Student: What surface does this minibinder cover on its target, a DUF427 domain-containing protein?
Target: MSTSNVPNPARSVKTPGPDHPITIERNPSRVVVTVAGRIVADTRDALMLREAHYPPVFYIPRKDVDMALLERTDHSTYCPYKGDAAYFSIPSGGERAVDAIWTYESPFPAVEPIRDHLAFYADRVDSIEQHQ
Starting binder: NKLKKKIIKELKKLKKQLTKINDIIFNVLNRALKALQKLAKKSKKLRKAARRMIRGIEKAMKYIQYAYDDIIDEINDMIDELEDD

A model of the two together, with the target as the first chain:
């Protein structure tokens, strides 16, 4: 008989709702991210993601990020609402900018719009500025 | 039937109380983040320590929110089970 009544350590998958809301809205303002005197990202196509009680986060289209300045790391995290996050460092930013960027390469359906977008920790870059 | 309704009412009350506590915790944590971000901008001496604290608070916020979500989901599952009978 089956001896596998111990579940695999399956990671929970949750859907946003009133107890954990997620909204994603287009942000038409120019968003510029700088590190060590260089523009790492410059976009007018950012998304603003608001989630539960967390501070709002800009998600910047990958096409508007200077990917040559980034270095993918082996760090990863999991969000039950968004999926697996992969990380990039910004080498020119030194130790401060280790794992400064996250992205969901296979986002769950509820947050599909953030596919191919990168998000930055504000304290790990020199600035994230919104103009106009 | 009467017992089920009583249990459902108490579960809904518990859910409301837990939500209130979670709101309070996050209000405090978000104020702390704001203060530490300001400190990191103003003080070269304390900047590195402030950034470490910011990272720790952000991590704690995720753990607290996921624990809360798990508890709320279990309460909702219990209510759904009782209402289906």
């Amino acid at each position: 008989m089956s001896t596998s009544n111990v579940p695999n350590p399956a990671r929970s998958v949750k859907t946003p709702g009133p107890d954990h809301p997620i909204t994603i809205e287009r942000n038409p303002s120019r968003v510029v991210v700088t590190v060590a005197g260089r523009i790492v990202a410059d976009t007018r196509d950012a998304l603003m993601l608001r989630e539960a009680h967390y501070p709002p986060v800009f998600y910047i289209p990958r096409k508007d990020v200077d990917m040559a300045l980034l270095e993918r790391t082996d760090h990863s995290t999991y969000c039950p609402y968004k999926g697996d996050a992969a990380y990039f460092s910004i080498p020119s930013g030194g130790e401060r900018a280790v794992d400064a960027i996250w992205t969901y390469e296979s986002p769950f359906p509820a947050v599909e719009p953030i596919r191919d977008h990168l998000a930055f920790y504000a304290d790990r870059v020199d600035s994230i500025e919104q103009h106009q | 039937n009467k017992l089920k309704k009583k249990i459902i009412k108490e579960l809904k009350k518990l859910k409301k109380q837990l939500t209130k506590i979670n709101d309070i915790i996050f209000n405090v944590l978000n104020r702390a983040l704001k203060a530490l971000q300001k400190l990191a901008k103003k003080s070269k001496k304390l900047r590195k320590a402030a950034r470490r604290m910011i990272r720790g608070i952000e991590k704690a916020m995720k753990y607290i929110q996921y624990a809360y979500d798990d508890i709320i989901d279990e309460i909702n599952d219990m209510i759904d089970e009782l209402e289906d009978d």

Tutor: Mostly loops, with a little helix and strand. The binder's first helix lies against target H53 and Y54. Its second runs from target R96, D123 and Y121, past Y54, to H20, P80, Y81, D19 and K14. Every structure here, and every gain, loss or tie, is a computed estimate rather than a measurement.

Student: Each step alters the current lead, the best binder so far. What do Y68→N and D73→K do in the second helix?

Tutor: The pair ranks worse, with no reliable pose. Binder Y68 only grazed target D19, while D73 formed a salt bridge with target K14. Lysine facing lysine could repel, but either substitution may be responsible.

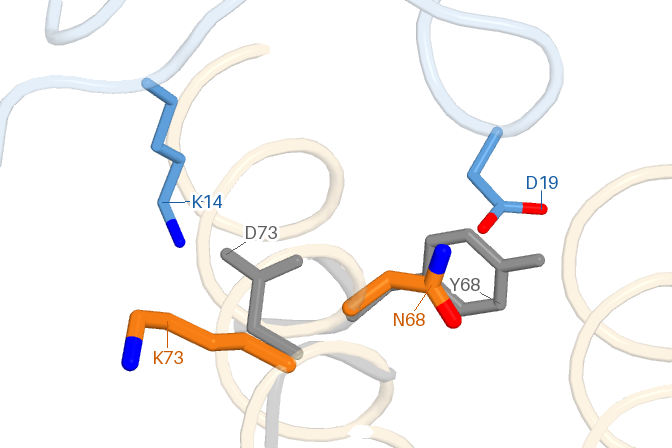
Y68→N and D73→K, overlaid on the earlier pose near target K14 and D19, with old side chains gray, new ones orange and target residues blue. In every panel, a dashed line is a polar contact in that particular model; the text counts only contacts that most of the models share.

Student: And Y66→N, in the same helix?

Tutor: Predicted binding is reduced, and the placement becomes uncertain. The tyrosine rested on target P80. Aromatic rings pack well against proline, and a small, polar asparagine probably cannot replace that surface.

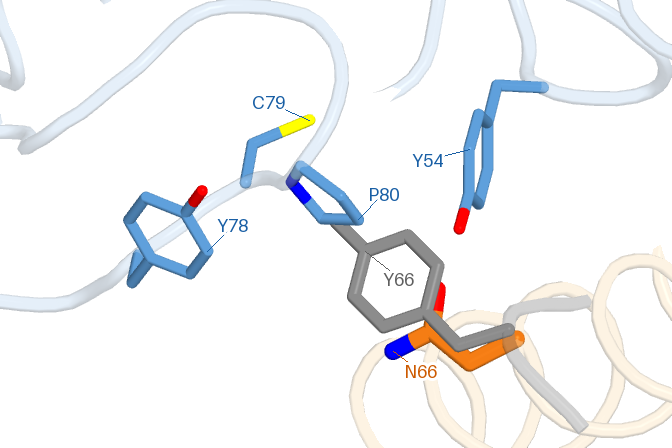
Y66→N near target Y54, Y78, C79 and P80.

Student: What about F26→N in the first helix with K62→T in the second?

Tutor: They rank far worse, again without a dependable pose. Binder F26 lay against target H53 and Y54, whereas K62 just brushed Y54 and Y121. Losing the ring packing is a plausible cause, though the two effects cannot be separated.

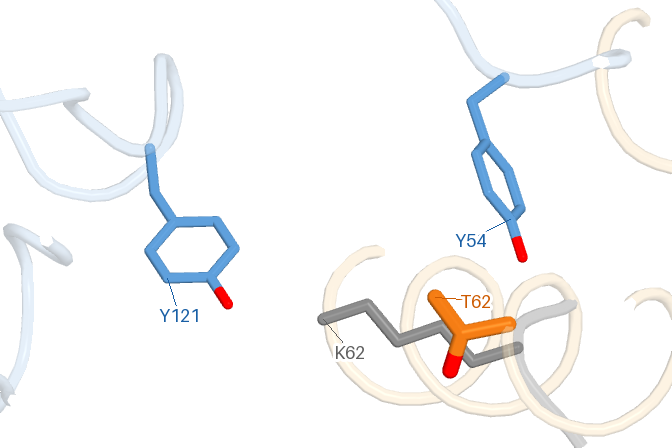
K62→T, overlaid on the earlier pose near target Y54 and Y121.

Student: How does E58→R, in the second helix, fare?

Tutor: It is predicted to stabilize the complex and becomes the current lead. Glutamate packed against target Y121 but sat near the like charge of D123. Arginine keeps the packing and forms a salt bridge with D123. That apparently outweighs binder R55 losing its hydrogen bond to the target R96 backbone and its packing against R124.

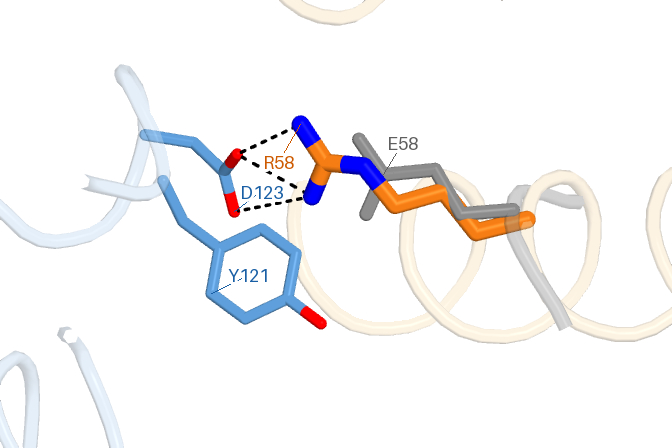
E58→R beside target Y121 and D123.

Student: Further along that helix, what comes of Y63→I and Q65→M?

Tutor: Predicted binding is improved, and both are carried forward. Binder position 63 has no lasting target contact before or after. At 65, glutamine packed against target H20 and Y54; methionine also reaches A52 and H53, although binder F26 loses touch with Y54. A flexible, nonpolar chain may fit better among these rings, but neither substitution is tested alone.

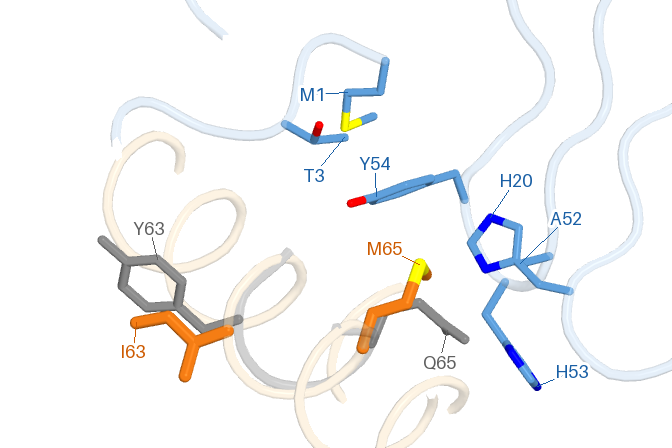
Q65→M and Y63→I, with target M1, T3, H20, A52, H53 and Y54.

Student: What does I54→L do in the binder's second helix?

Tutor: Predicted binding is essentially unchanged, so the lead keeps isoleucine. Both side chains rest against target D123, and their similar size and nonpolar character seem to serve equally well.

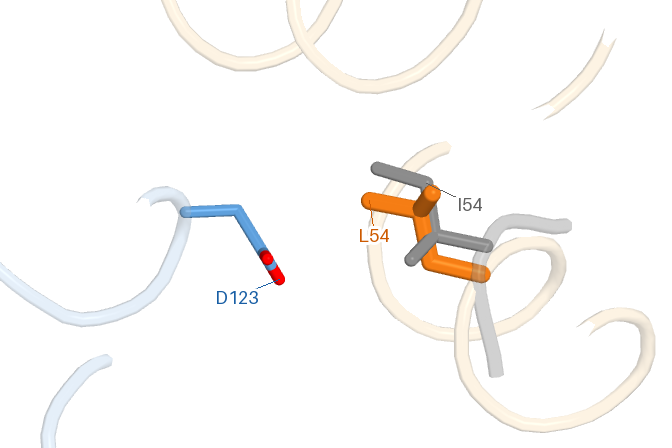
I54→L beside target D123.

Student: And K62→S together with D73→E?

Tutor: That combination ranks worse. Serine skims target Y54 as lysine did, glutamate preserves the salt bridge to target K14, and binder Y66 even gains packing against target Y81. These contacts do not account for the drop.

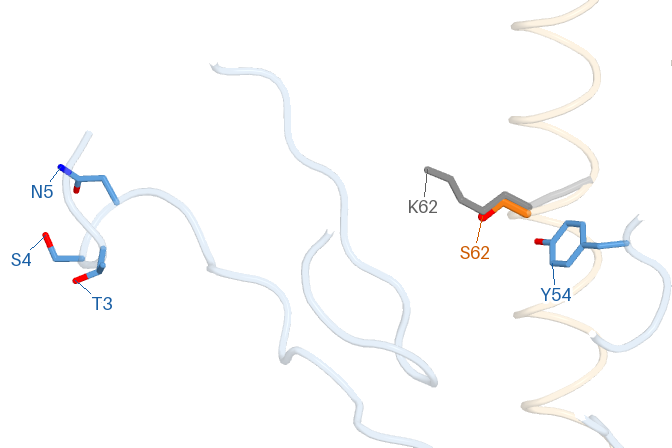
K62→S near target T3, S4, N5 and Y54.

Student: Suppose the binder takes I54→M and R58→Y?

Tutor: They are predicted to destabilize the complex greatly. Methionine still lies against target D123, but tyrosine only grazes A122 and D123, losing arginine's salt bridge and its packing on target Y121. Binder R55 now pairs with D123, and binder M61 meets target P55, without rescuing the result. Position 58 is the likelier cause, though methionine may contribute.

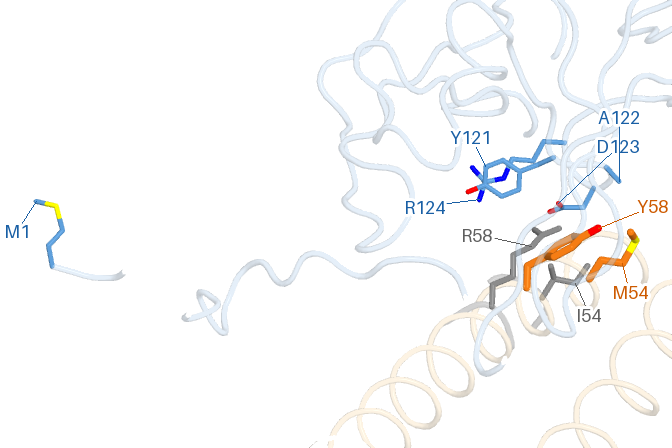
R58→Y and I54→M, with target M1, Y121, A122, D123 and R124.

Student: What happens with F26→M?

Tutor: Predicted binding is reduced. Methionine keeps the contact with target H53, but binder M65 loses its packing against target Y54. A flat, rigid ring may support this patch better than a flexible chain does.

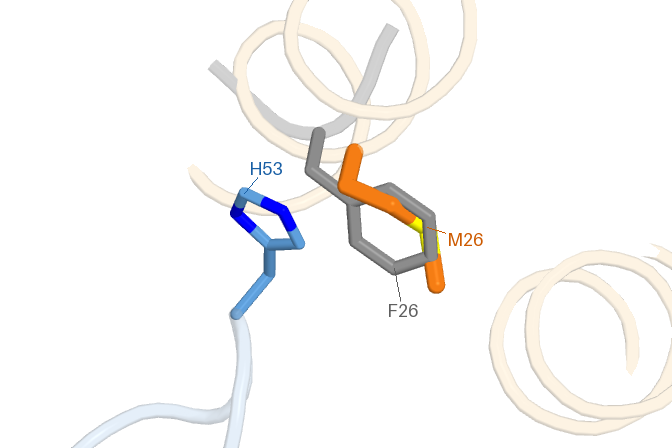
F26→M beside target H53.

Student: How about R51→Y, early in the second helix?

Tutor: It ranks about level, and the lead retains arginine. That arginine packs against target R96 despite their like charges. Tyrosine packs there too, removes the charge conflict and adds a hydrogen bond, while binder M65 loses contact with target H53. The more attractive local chemistry brings no net predicted gain.

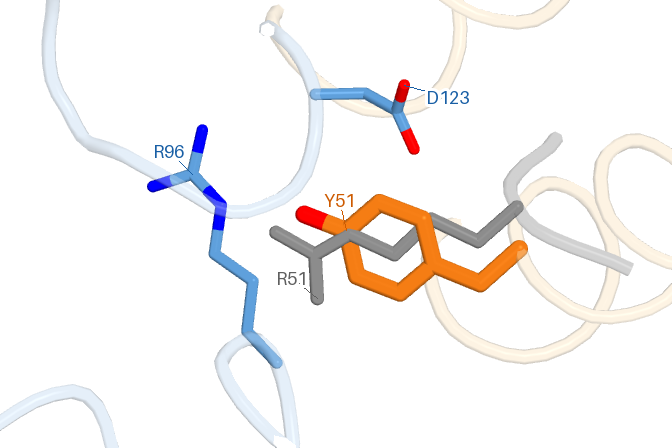
R51→Y near target R96 and D123.

Student: What is the effect of K62→I by itself?

Tutor: Predicted binding is sharply reduced. Both residues make only glancing contact with target Y54, so the contacts offer no explanation. Lysine's charge or its greater liking for helices might matter, but that is conjecture.

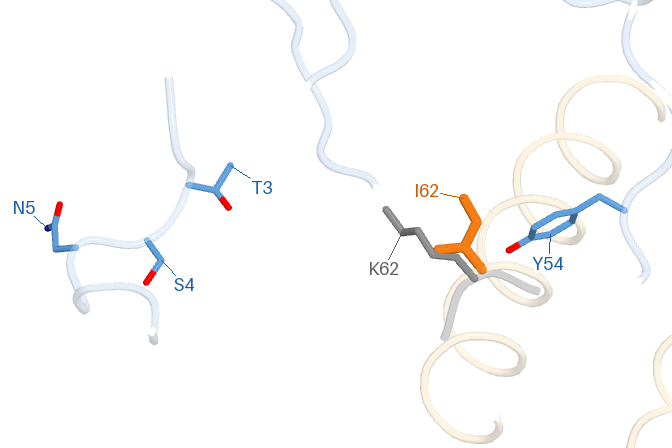
K62→I near target T3, S4, N5 and Y54.

Student: And M65→F with N76→K, both in the second helix?

Tutor: The variant ranks far worse and has no trustworthy pose. Binder M65 nestled among target H20, A52, H53 and Y54, and N76 hydrogen-bonded to target D19. Phenylalanine may be too bulky for that space, or lysine may disrupt the D19 contact despite its opposite charge.

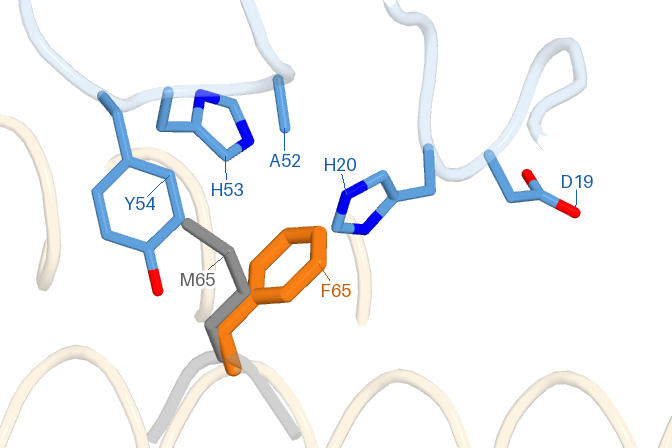
M65→F among target D19, H20, A52, H53 and Y54.

Student: What do R58→E and K62→Y give?

Tutor: Together they are predicted to destabilize the complex severely. Glutamate trades the salt bridge with target D123 for a like-charge encounter, and the packing against Y121 disappears. Tyrosine at 62 scarcely meets target Y54, while binder R55 regains packing against target R124. The charge reversal probably hurts, but replacing K62 could also be costly.

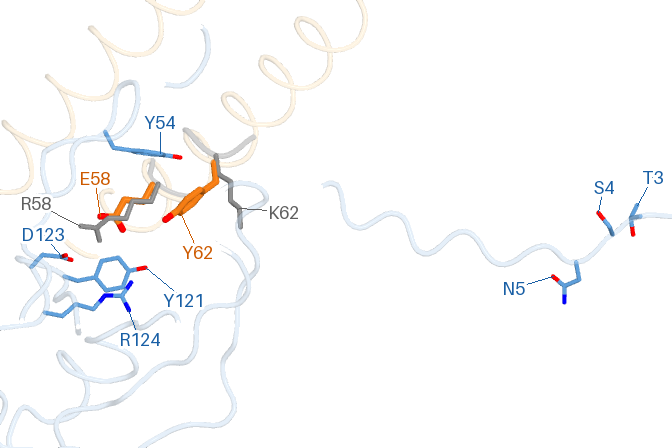
R58→E and K62→Y, with target T3, S4, N5, Y54, Y121, D123 and R124.

Student: How do N22→L in the first helix and I57→V in the second compare?

Tutor: The pair ranks better and becomes the current lead. Asparagine hardly reached target H53, whereas leucine packs against it. Binder F26 regains target Y54 and binder N30 packs against target P55, though M65 lets go of H53. Position 57 has no consistent target contact either way. Leucine's nonpolar surface against the histidine ring is a reasonable explanation, but valine could help indirectly.

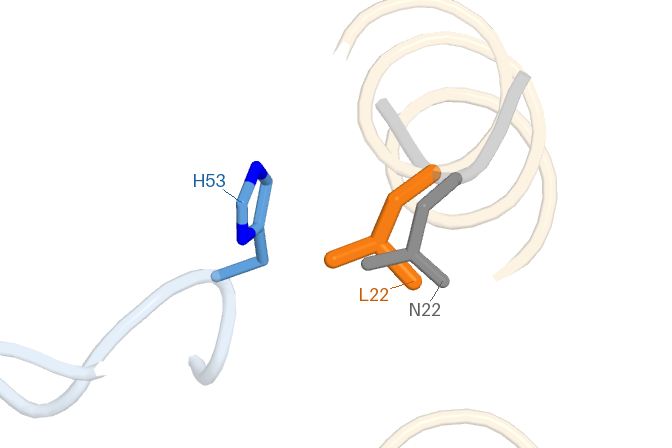
N22→L beside target H53.

Student: What about T19→K and A40→K in the binder's first helix?

Tutor: Predicted binding is reduced. Neither original residue had a steady hold on the target. Binder K19 now brushes target H53. Binder K40 packs against target D123 and hydrogen-bonds to its backbone, but also brings positive charge near target R96. Repulsion might outweigh the new contacts, although the blame cannot be assigned.

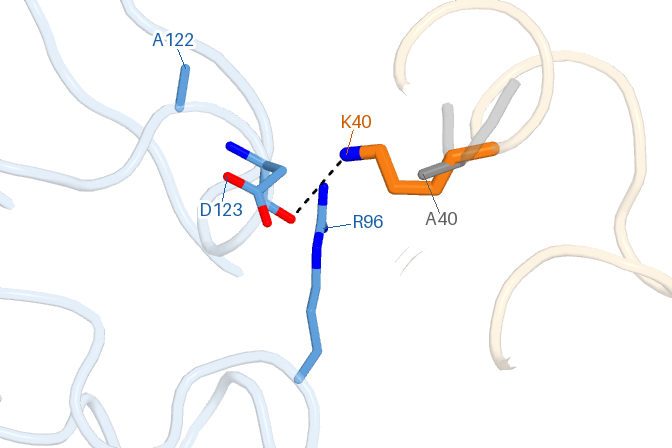
A40→K near target R96, A122 and D123.

Student: What does R58→M do?

Tutor: It is predicted to destabilize the complex. Methionine preserves the packing against target Y121 and removes the positive charge near target R124, but forfeits the salt bridge with D123. Binder R55 gains packing against R124, while N30 loses target P55. This suggests that packing alone is not enough at 58.

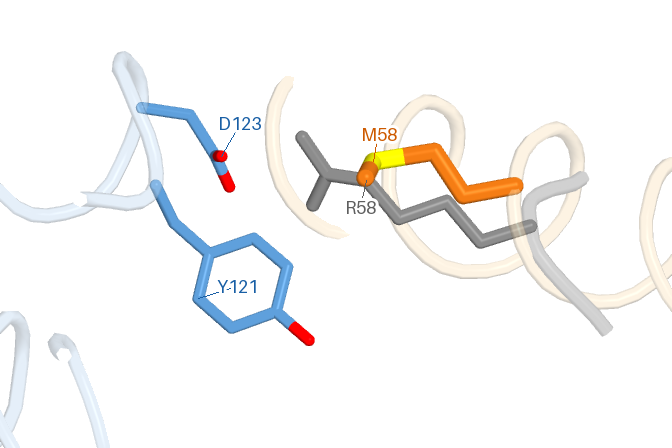
R58→M beside target Y121 and D123.

Student: And F26→M combined with R58→M?

Tutor: That ranks far worse. Binder M26 still touches target H53 and Y54, M58 still meets target Y121, and binder D23 gains packing against H53. Yet the aromatic ring at 26 and the salt bridge to target D123 are both gone. Each substitution ranks worse alone, F26→M in an earlier lead, so their costs plausibly add up.

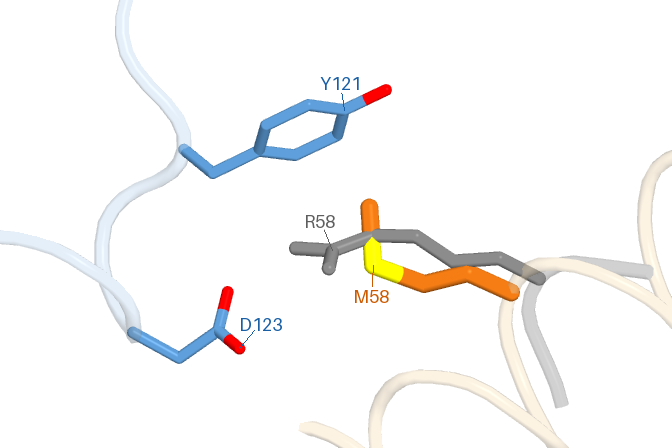
R58→M in the double variant, near target Y121 and D123.

Student: Which design is best overall?

Tutor: The lead carrying N22→L, I57→V, E58→R, Y63→I and Q65→M. It ranks far better than the start, with a confidently predicted interface.
Final binder: NKLKKKIIKELKKLKKQLTKILDIIFNVLNRALKALQKLAKKSKKLRKAARRMIRGVRKAMKIIMYAYDDIIDEINDMIDELEDD

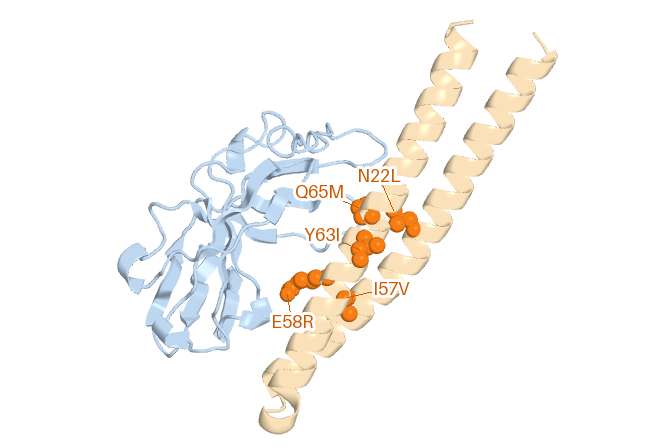
The whole final complex, with the target pale blue, the binder pale orange and side chains that differ from the start as orange spheres.

Student: So what does this target want from a binder?

Tutor: The predictions favor nonpolar packing around its rings, flanked by matched charges. At binder 58, they favor arginine, which both lies against target Y121 and pairs with D123. They favor aromatic F26 against target H53 and Y54, and aromatic Y66 against P80. Binder L22 on target H53 and flexible M65 among target H20, A52 and Y54 also fit, though each arrives with a companion substitution.

The best model also has polar anchors, mostly untested individually. Binder D23 and N30 hydrogen-bond to target H53, D69 to target H20 and Y81, and N76 to target D19. Binder D70 and D73 pair with target K14, and binder K15 with target D19.

Binder 54 tolerates isoleucine or leucine, and 51 arginine or tyrosine. The predictions argue against giving up the positive charge at 58, removing the rings at 26 or 66, or replacing K62, especially with isoleucine, despite its slight contact. More tentatively, since the evidence comes from pairs, they discourage phenylalanine at 65 and lysine at 40 or 73, near the target's own positive charges.